The target was an XRE family transcriptional regulator from Cytophagales.

Target sequence: MSDITEQVGALIREARKAKGLSQEELAKLMGVTKAAISGYETGKQNLTVGTLYKVSIALNLPLKISLG

Starting binder: MKYAKARETYYDENGEVVAIILSFYEDGEKVFSFEFYDPEKKPKVVKEFEFIEISEDDMSDKDKKLFEEYLKFAKEEAKKQ

Computed backbone of the complex, before any changes:
Amino acid sequence: MSDITEQVGALIREARKAKGLSQEELAKLMGVTKAAISGYETGKQNLTVGTLYKVSIALNLPLKISLG
Amino acid sequence: MKYAKARETYYDENGEVVAIILSFYEDGEKVFSFEFYDPEKKPKVVKEFEFIEISEDDMSDKDKKLFEEYLKFAKEEAKKQ
């Protein structure tokens, strides 16, 4: 039902899986806990643009945000 | 007012993910998107697609605020050269 945070979290999860990383491995790259990664991916924590950008850097997978 | 979300995963000919796009719609029009992508590859095929439509009355206050923040950021990005 609360759909935007879950969908953005799913975007993070799919990007991580595309790079073949576990949640633990992404957590290490970002300097956070595994629980924080789980919270992002399930949409339970802050999903700011800043967080998305940090994920893109950690995954070496550019993030493009577009209008239209 | 109706909002919608679409998630698309693009694959190359080898089955590897080359782009993942989350797009947001307002009243049937795409207003912004987030894309993780591999700049060295071009997508060939959409292999996974999910589209979800939701009325404004079903959105939480948190979701509405996030939508607005994301849209604001997308507008600022569009102004850059």

All structures and binding outcomes here were predicted by computer, and none was measured.

The first variant, F67L/Y70L/F73W, was predicted to bind far worse than the starting design, which remained the baseline. All three swaps lay in the binder's helix. Y70 had rested against target I4, V8 and V49 and hydrogen-bonded to the L47 backbone, and leucine gave all this up for a contact with target I65. Binder L67 still met target I4, while W73 added target L63. Losing the tyrosine's contacts probably mattered, though the swaps were not separated here.

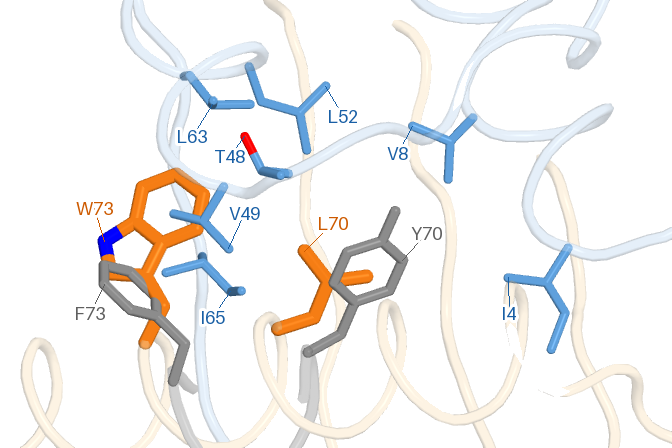
Binder swaps Y70L and F73W near target I4, V8, V49, L63 and I65, with old side chains gray, new ones orange and target residues blue. In every panel, a dashed line is a polar contact in that particular model; the text goes by what most predictions agree on, which may be fewer bonds.

The R7L/Y37F/I52S variant was expected to keep about the affinity of the baseline, and was not adopted. On the binder's first strand, R7L traded a hydrogen bond to target Q7 for nonpolar contact with A10 and L11. On the third strand, F37 kept the backbone hydrogen bond to target P62 and the packing against P62 and K64, suggesting that the tyrosine hydroxyl added little. I52S removed only a glancing contact with target D3 and Q7.

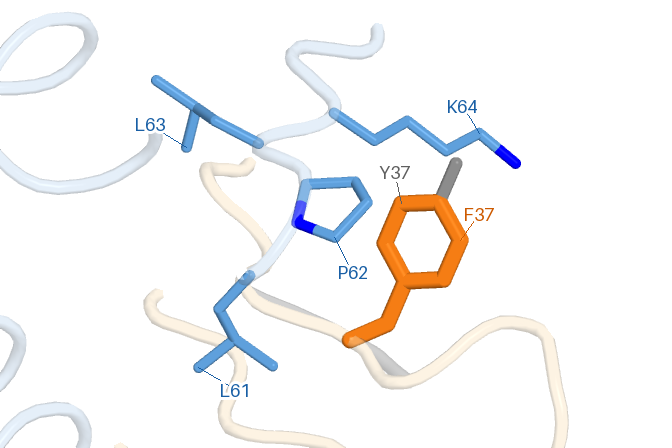
Binder swap Y37F beside target L61, P62, L63 and K64.

What E35D/I52V/D58N did to this binder was lower its predicted affinity, so the baseline stood. Binder D35 preserved the backbone pairing with target K64, while V52 and N58 lost only faint contacts near the target's N-terminus. Elsewhere, binder F36 lost target V55, though F34 gained target V8. The contacts did not clearly explain the drop, but aspartate's low preference for strands may have contributed.

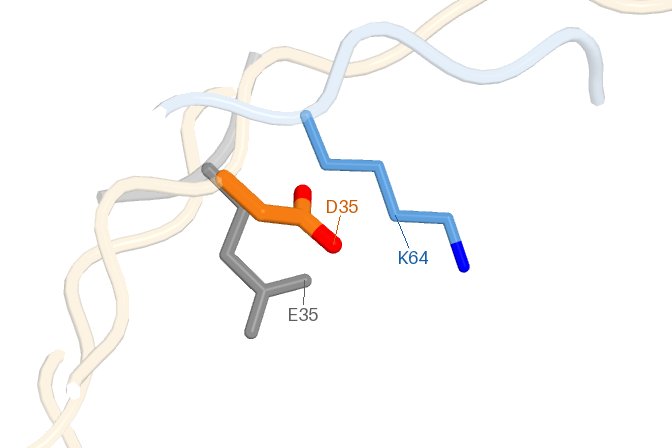
Binder swap E35D next to target K64.

Judged against the baseline, the R7L/V45K/D63E variant had a firmer predicted hold on the target, and it became the new baseline. Binder L7 again lay against target A10 and L11, a nonpolar patch suited to leucine. K45, on the fourth strand, made no lasting target contact. In the helix, E63 lost the aspartate's hydrogen bond to target S2 and sat near the similarly charged D3, while binder E77 gained target I65. No single swap could be credited.

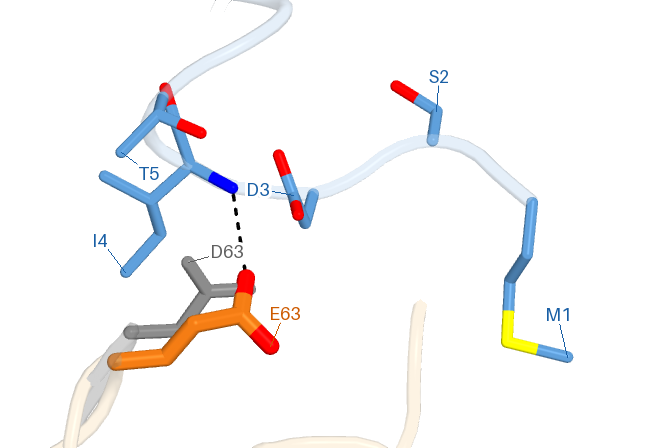
Binder swap D63E beside target S2, D3, I4 and T5.

According to the prediction, K5M/K62N/E63D bound better than the baseline, and it was carried forward. On the first strand, M5 kept the lysine's contacts with target I4 and Q7 and added D3. In the helix, N62 hydrogen-bonded to target N46, which lysine had only grazed. Restoring binder D63 recovered the hydrogen bond to target S2. Short polar side chains seemed to suit these target loops, although the gain belonged to the swaps together.

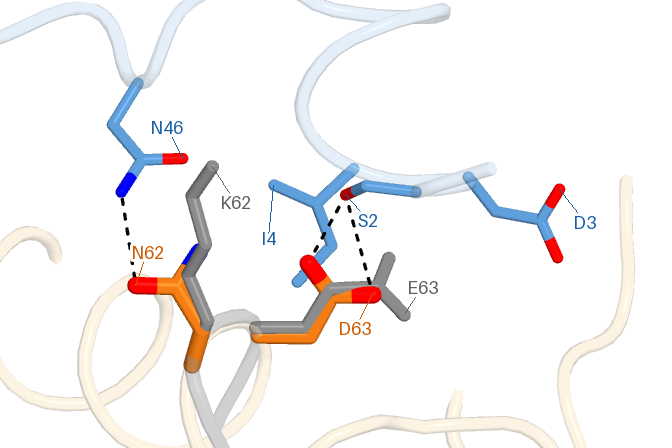
Binder swaps E63D and K62N with target S2, D3, I4 and N46.

The Y70L variant was expected to lose affinity and was set aside. This swap isolated the helix tyrosine, whose ring lay against target V8 and V49 while it hydrogen-bonded to the L47 backbone. Leucine, shorter and without a hydroxyl, only brushed target V8, V49 and L52. The site appeared to need reach as well as nonpolar character.

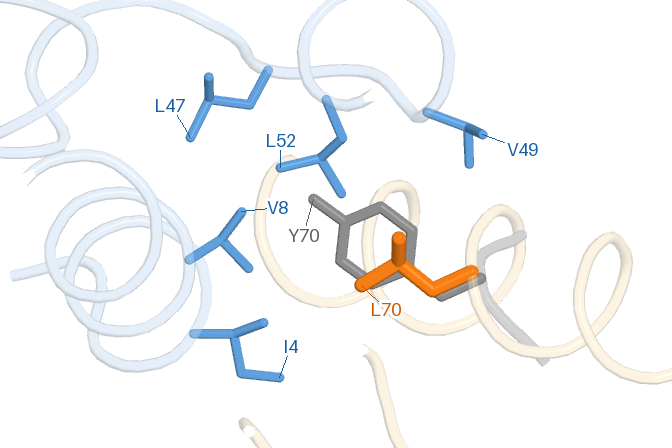
Binder swap Y70L among target I4, V8, L47, V49 and L52.

The effect of V18A was to raise predicted affinity, and the swap joined the baseline. Neither valine nor alanine at this second-strand position had a steady contact with the target. The only new feature was binder E48 approaching target E14, a pairing of like charges that would not ordinarily help. The contacts did not account for this gain.

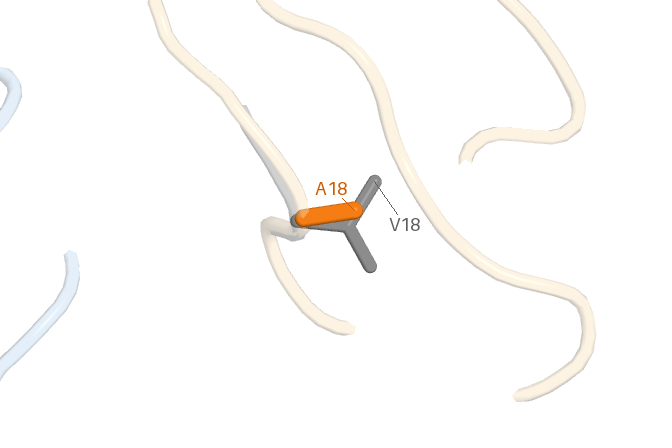
Binder swap V18A, with no target residue close enough to be drawn.

Compared with the baseline, T9E/F73A had a modelled hold that was neither firmer nor looser, and it was not kept. On the first strand, E9 came up against the like-charged target E14. In the helix, A73 retained target V49 but lost the ring's contacts with Y53 and I65. Binder E77 picked up both of those residues, hydrogen-bonding to Y53, which may have offset the missing ring.

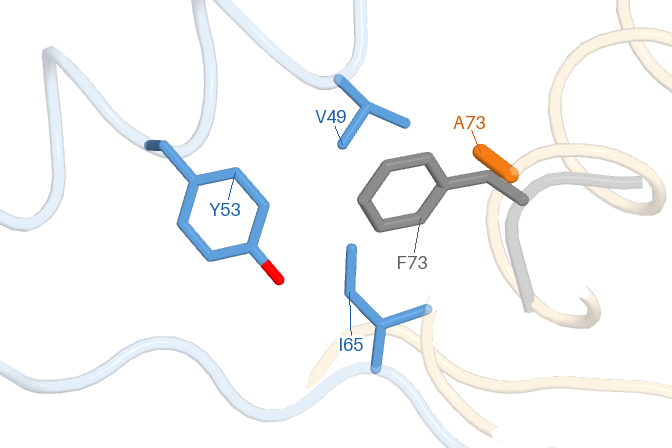
Binder swap F73A facing target V49, Y53 and I65.

The I20R/L22F/I52K variant was predicted to bind far worse than the baseline and was dropped. It formed salt bridges from binder R20 to target E14 and from binder K52 to target D3. However, R20 lost target A15, and its second-strand neighbor F22 kept only target Q7, leaving V8 and L11. The new charge pairs apparently could not make up for a poorer fit against the nonpolar face of the target's first helix.

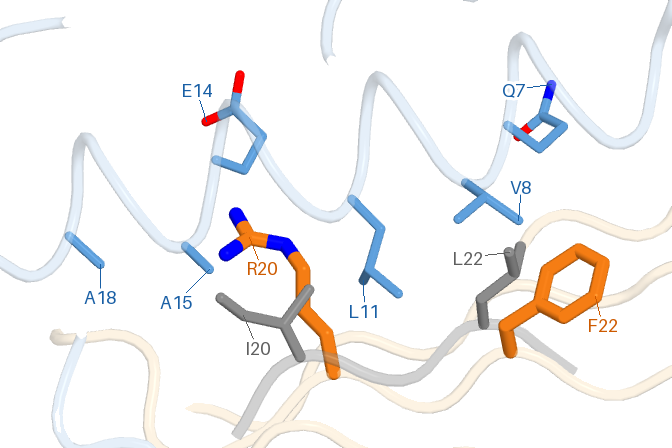
Binder swaps I20R and L22F along target Q7, V8, L11, E14 and A15.

L22V/S33D/F36H was expected to lose a great deal of affinity, leaving the baseline in place. The shorter binder V22 no longer reached target V8, and L7 came away from target A10 and L11. D33 kept its backbone bond to target S66. On the third strand, H36 held most of the phenylalanine's contacts and hydrogen-bonded to the target's L61 backbone, but lost V55. A polar ring in this hydrophobic pocket and thinner packing nearby were both plausible costs.

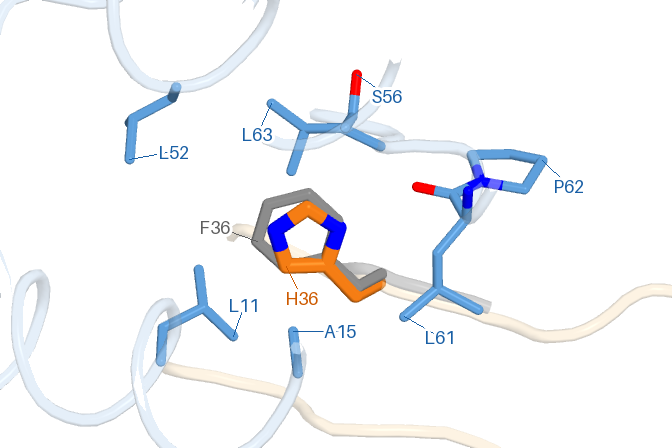
Binder swap F36H among target L11, A15, S56, L61 and L63.

What L7K/L22H/K30R did was sharply lower the computed affinity, and it was discarded. Binder K7 left target A10 and L11 and only skimmed E14. H22 hydrogen-bonded to the backbone of target Q7 but lost V8, and R30 added a hydrogen bond to the backbone of target G68. Once again, added polar contacts seemed a poor exchange for leucine packing on the target helix.

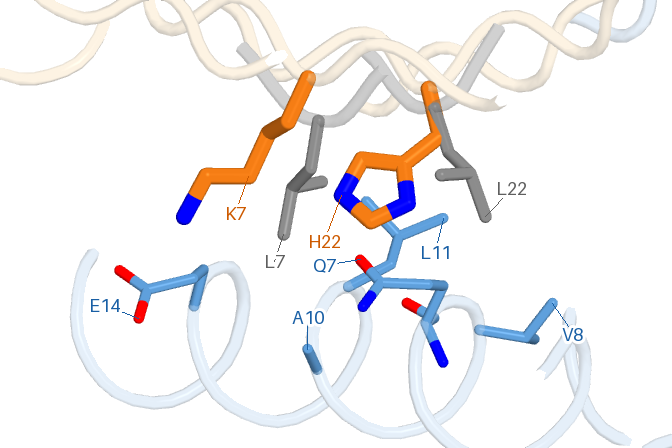
Binder swaps L22H and L7K near target Q7, V8, A10, L11 and E14.

Set against the baseline, the predicted hold of K30E/I54T/Y70N was far looser, and the variant was not retained. In the baseline, binder K30 had touched target G68, I54 had touched target D3, and Y70 had engaged target V8, L47 and V49. The variant could not be placed reliably on the target, so its contacts were unknown. Shortening residue 70 was a reasonable suspect, given Y70L.

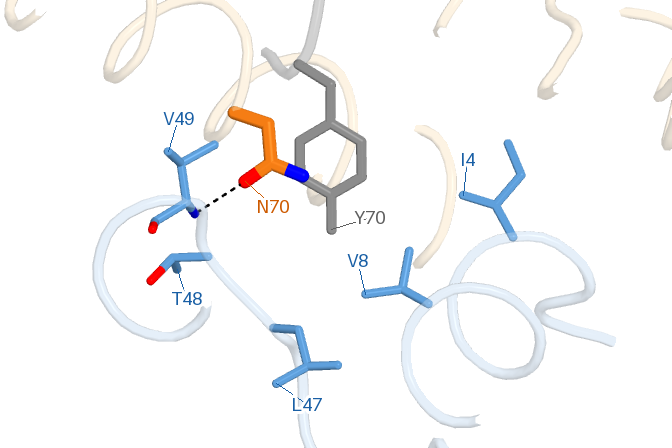
Binder swap Y70N with target I4, V8, L47, T48 and V49.

According to the prediction, I20V/F67Y bound much like the baseline, which was left as it was. On the second strand, V20 kept target L11 and E14 but fell short of A15. In the helix, Y67 lay against target I4 as phenylalanine had, with no new partner for its hydroxyl. Both swaps largely preserved the original chemistry.

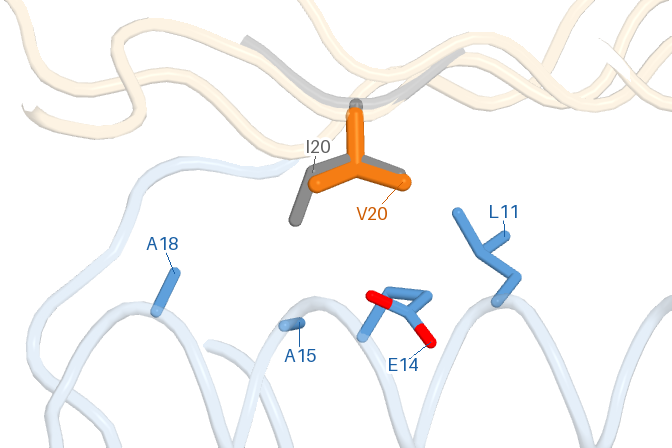
Binder swap I20V opposite target L11, E14, A15 and A18.

I20V alone was also expected to keep the baseline's affinity, and isoleucine stayed. Valine again contacted target L11 and E14 without A15. With the swap isolated, the A15 contact looked dispensable, at least while a branched nonpolar side chain still covered target L11.

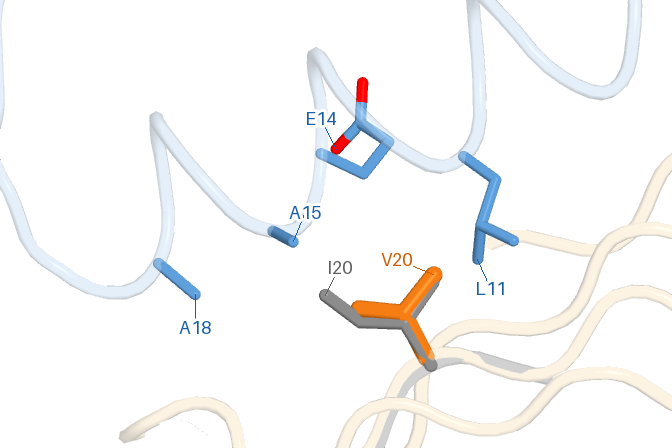
Binder swap I20V with target L11, E14, A15 and A18.

The M5I/Y70M swaps left predicted affinity about unchanged and were not taken up. Binder I5 kept target I4 and Q7 but lost D3. M70 held on to target V8 while giving up V49 and the hydrogen bond to L47, and binder F34 gained target V49 and L63. That hydrogen bond therefore seemed not to be essential. A flexible methionine may have sufficed because it still packed against target V8, which leucine had scarcely reached.

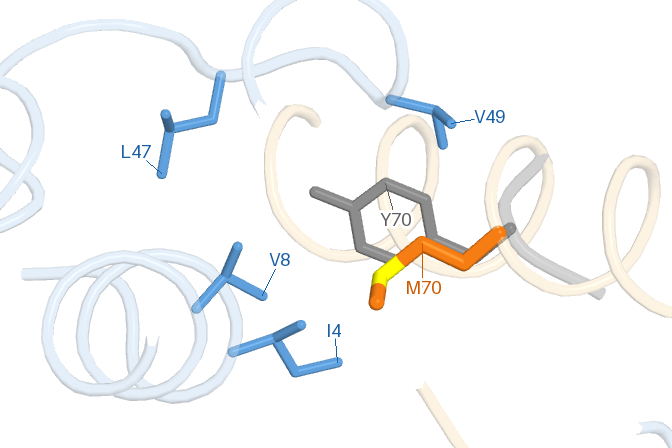
Binder swap Y70M near target I4, V8, L47 and V49.

Relative to the baseline, F32W/D38N/Y70R had a far looser modelled hold and went no further. On the third strand, the bulkier W32 lost the phenylalanine's packing against target L67, while residue 38 remained at the fringe of target L61. Binder R70 only grazed target I4 and V8, without the tyrosine's hydrogen bond. A charged side chain probably suited this nonpolar patch poorly despite its length, though W32 may have shared the blame.

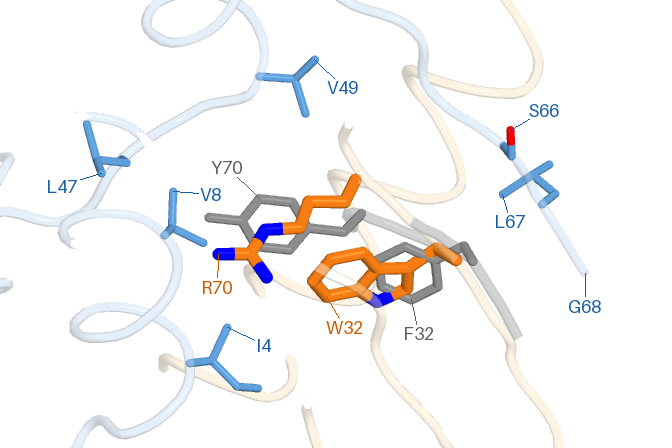
Binder swaps Y70R and F32W with target I4, V8, V49, S66, L67 and G68.

The F49L/D58N variant was predicted to bind better than the baseline and replaced it. On the fourth strand, L49 settled against target E14, where phenylalanine had made no stable contact, and binder E48 no longer sat near that glutamate. Loop residue 58 stayed off the target before and after. Added packing and reduced charge repulsion offered a likely explanation, but neither swap was tested alone.

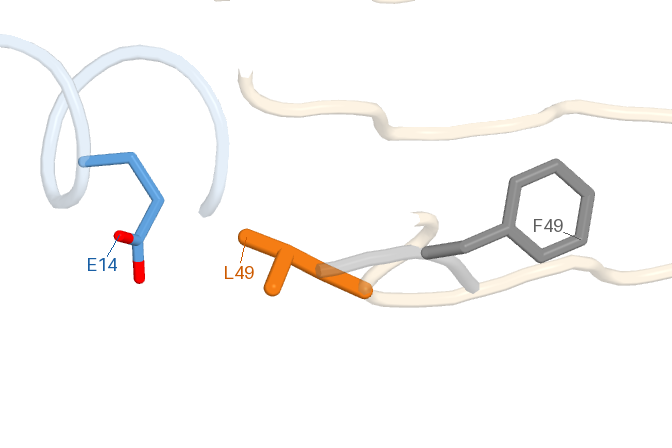
Binder swap F49L beside target E14.

I20F/F36H/A78W was expected to lose much of the baseline's affinity and was rejected. Binder I20 and F36 had shared target L11 and A15, with F36 also reaching V55, S56, L61 and L63, and the helix residue A78 had sat against target L67. No dependable bound arrangement emerged for the variant. Crowding by the larger rings and the polarity of histidine were possible causes that could not be told apart.

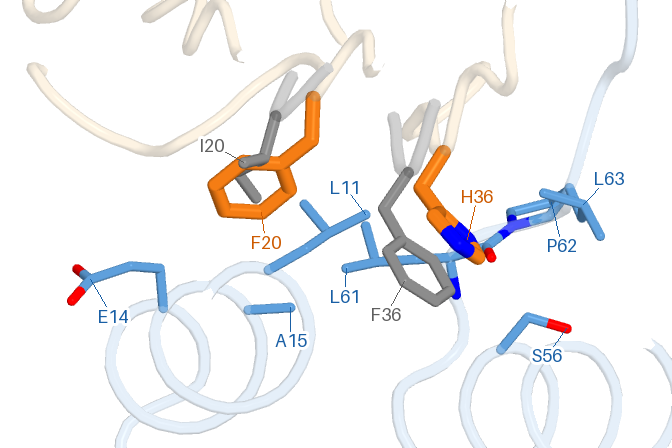
Binder swaps F36H and I20F among target L11, E14, A15, L61 and L63.

Applied to the updated baseline, I20V left computed affinity about where it was, and it was not kept. Binder V20 once more retained target L11 and E14 and lost A15. The tolerance for valine thus persisted with binder L49 also lying against target E14.

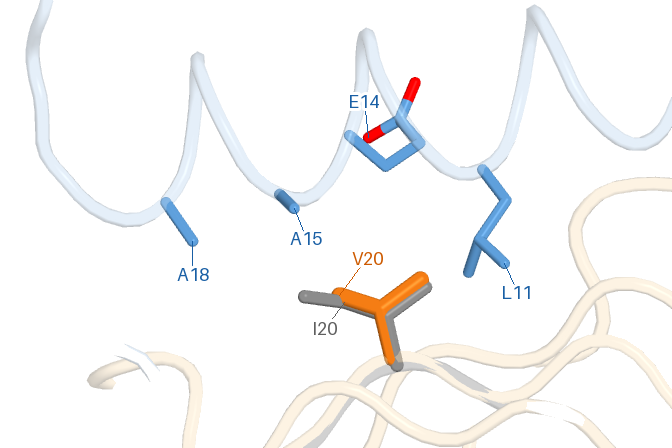
Binder swap I20V alongside target L11, E14, A15 and A18.

The best design overall was the baseline set by F49L/D58N. It differed from the start by K5M/R7L/V18A/V45K/F49L/D58N/K62N and was predicted to bind far better, with a confidently modelled interface.

Final binder: MKYAMALETYYDENGEVAAIILSFYEDGEKVFSFEFYDPEKKPKKVKELEFIEISEDNMSDNDKKLFEEYLKFAKEEAKKQ

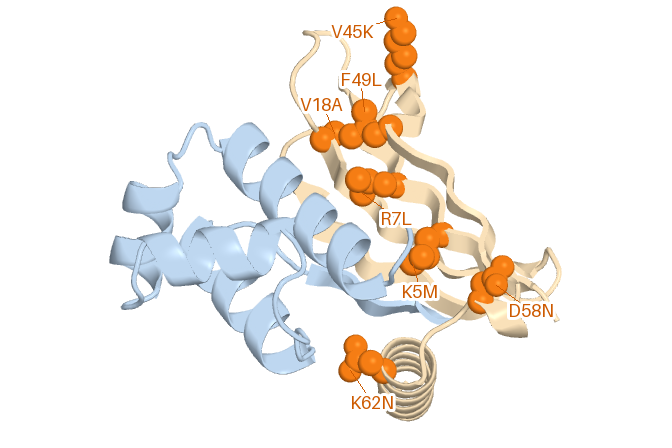
The whole final complex, with the target pale blue, the binder pale orange and side chains that differ from the start as orange spheres.

The predictions favored a binder that paired with the target's C-terminal strand and covered the nonpolar faces of its helices. Binder V31, S33, E35 and Y37 made backbone hydrogen bonds to target G68, S66, K64 and P62, respectively. Beside them, binder F34 and F36 supplied nonpolar rings for the surface around target L11, L52, L63 and I65, and F32 covered target L67. Along the target's first helix, the favored binder residues were leucine at 7 and 22 and isoleucine or valine at 20. Binder position 70 called for a long, uncharged side chain reaching target V8, either tyrosine or, in the one combination tried, methionine. At the rim, binder M5, L49, N62 and D63 came with improved variants, and A18 helped for reasons the contacts left open.

The predictions disfavored leucine at binder position 70. They also went strongly against combinations containing asparagine or arginine there, histidine at 36, arginine or phenylalanine at 20, or any tested replacement of L22, each of which lost target V8. Extra salt bridges and hydrogen bonds did not rescue variants that gave up this central nonpolar packing.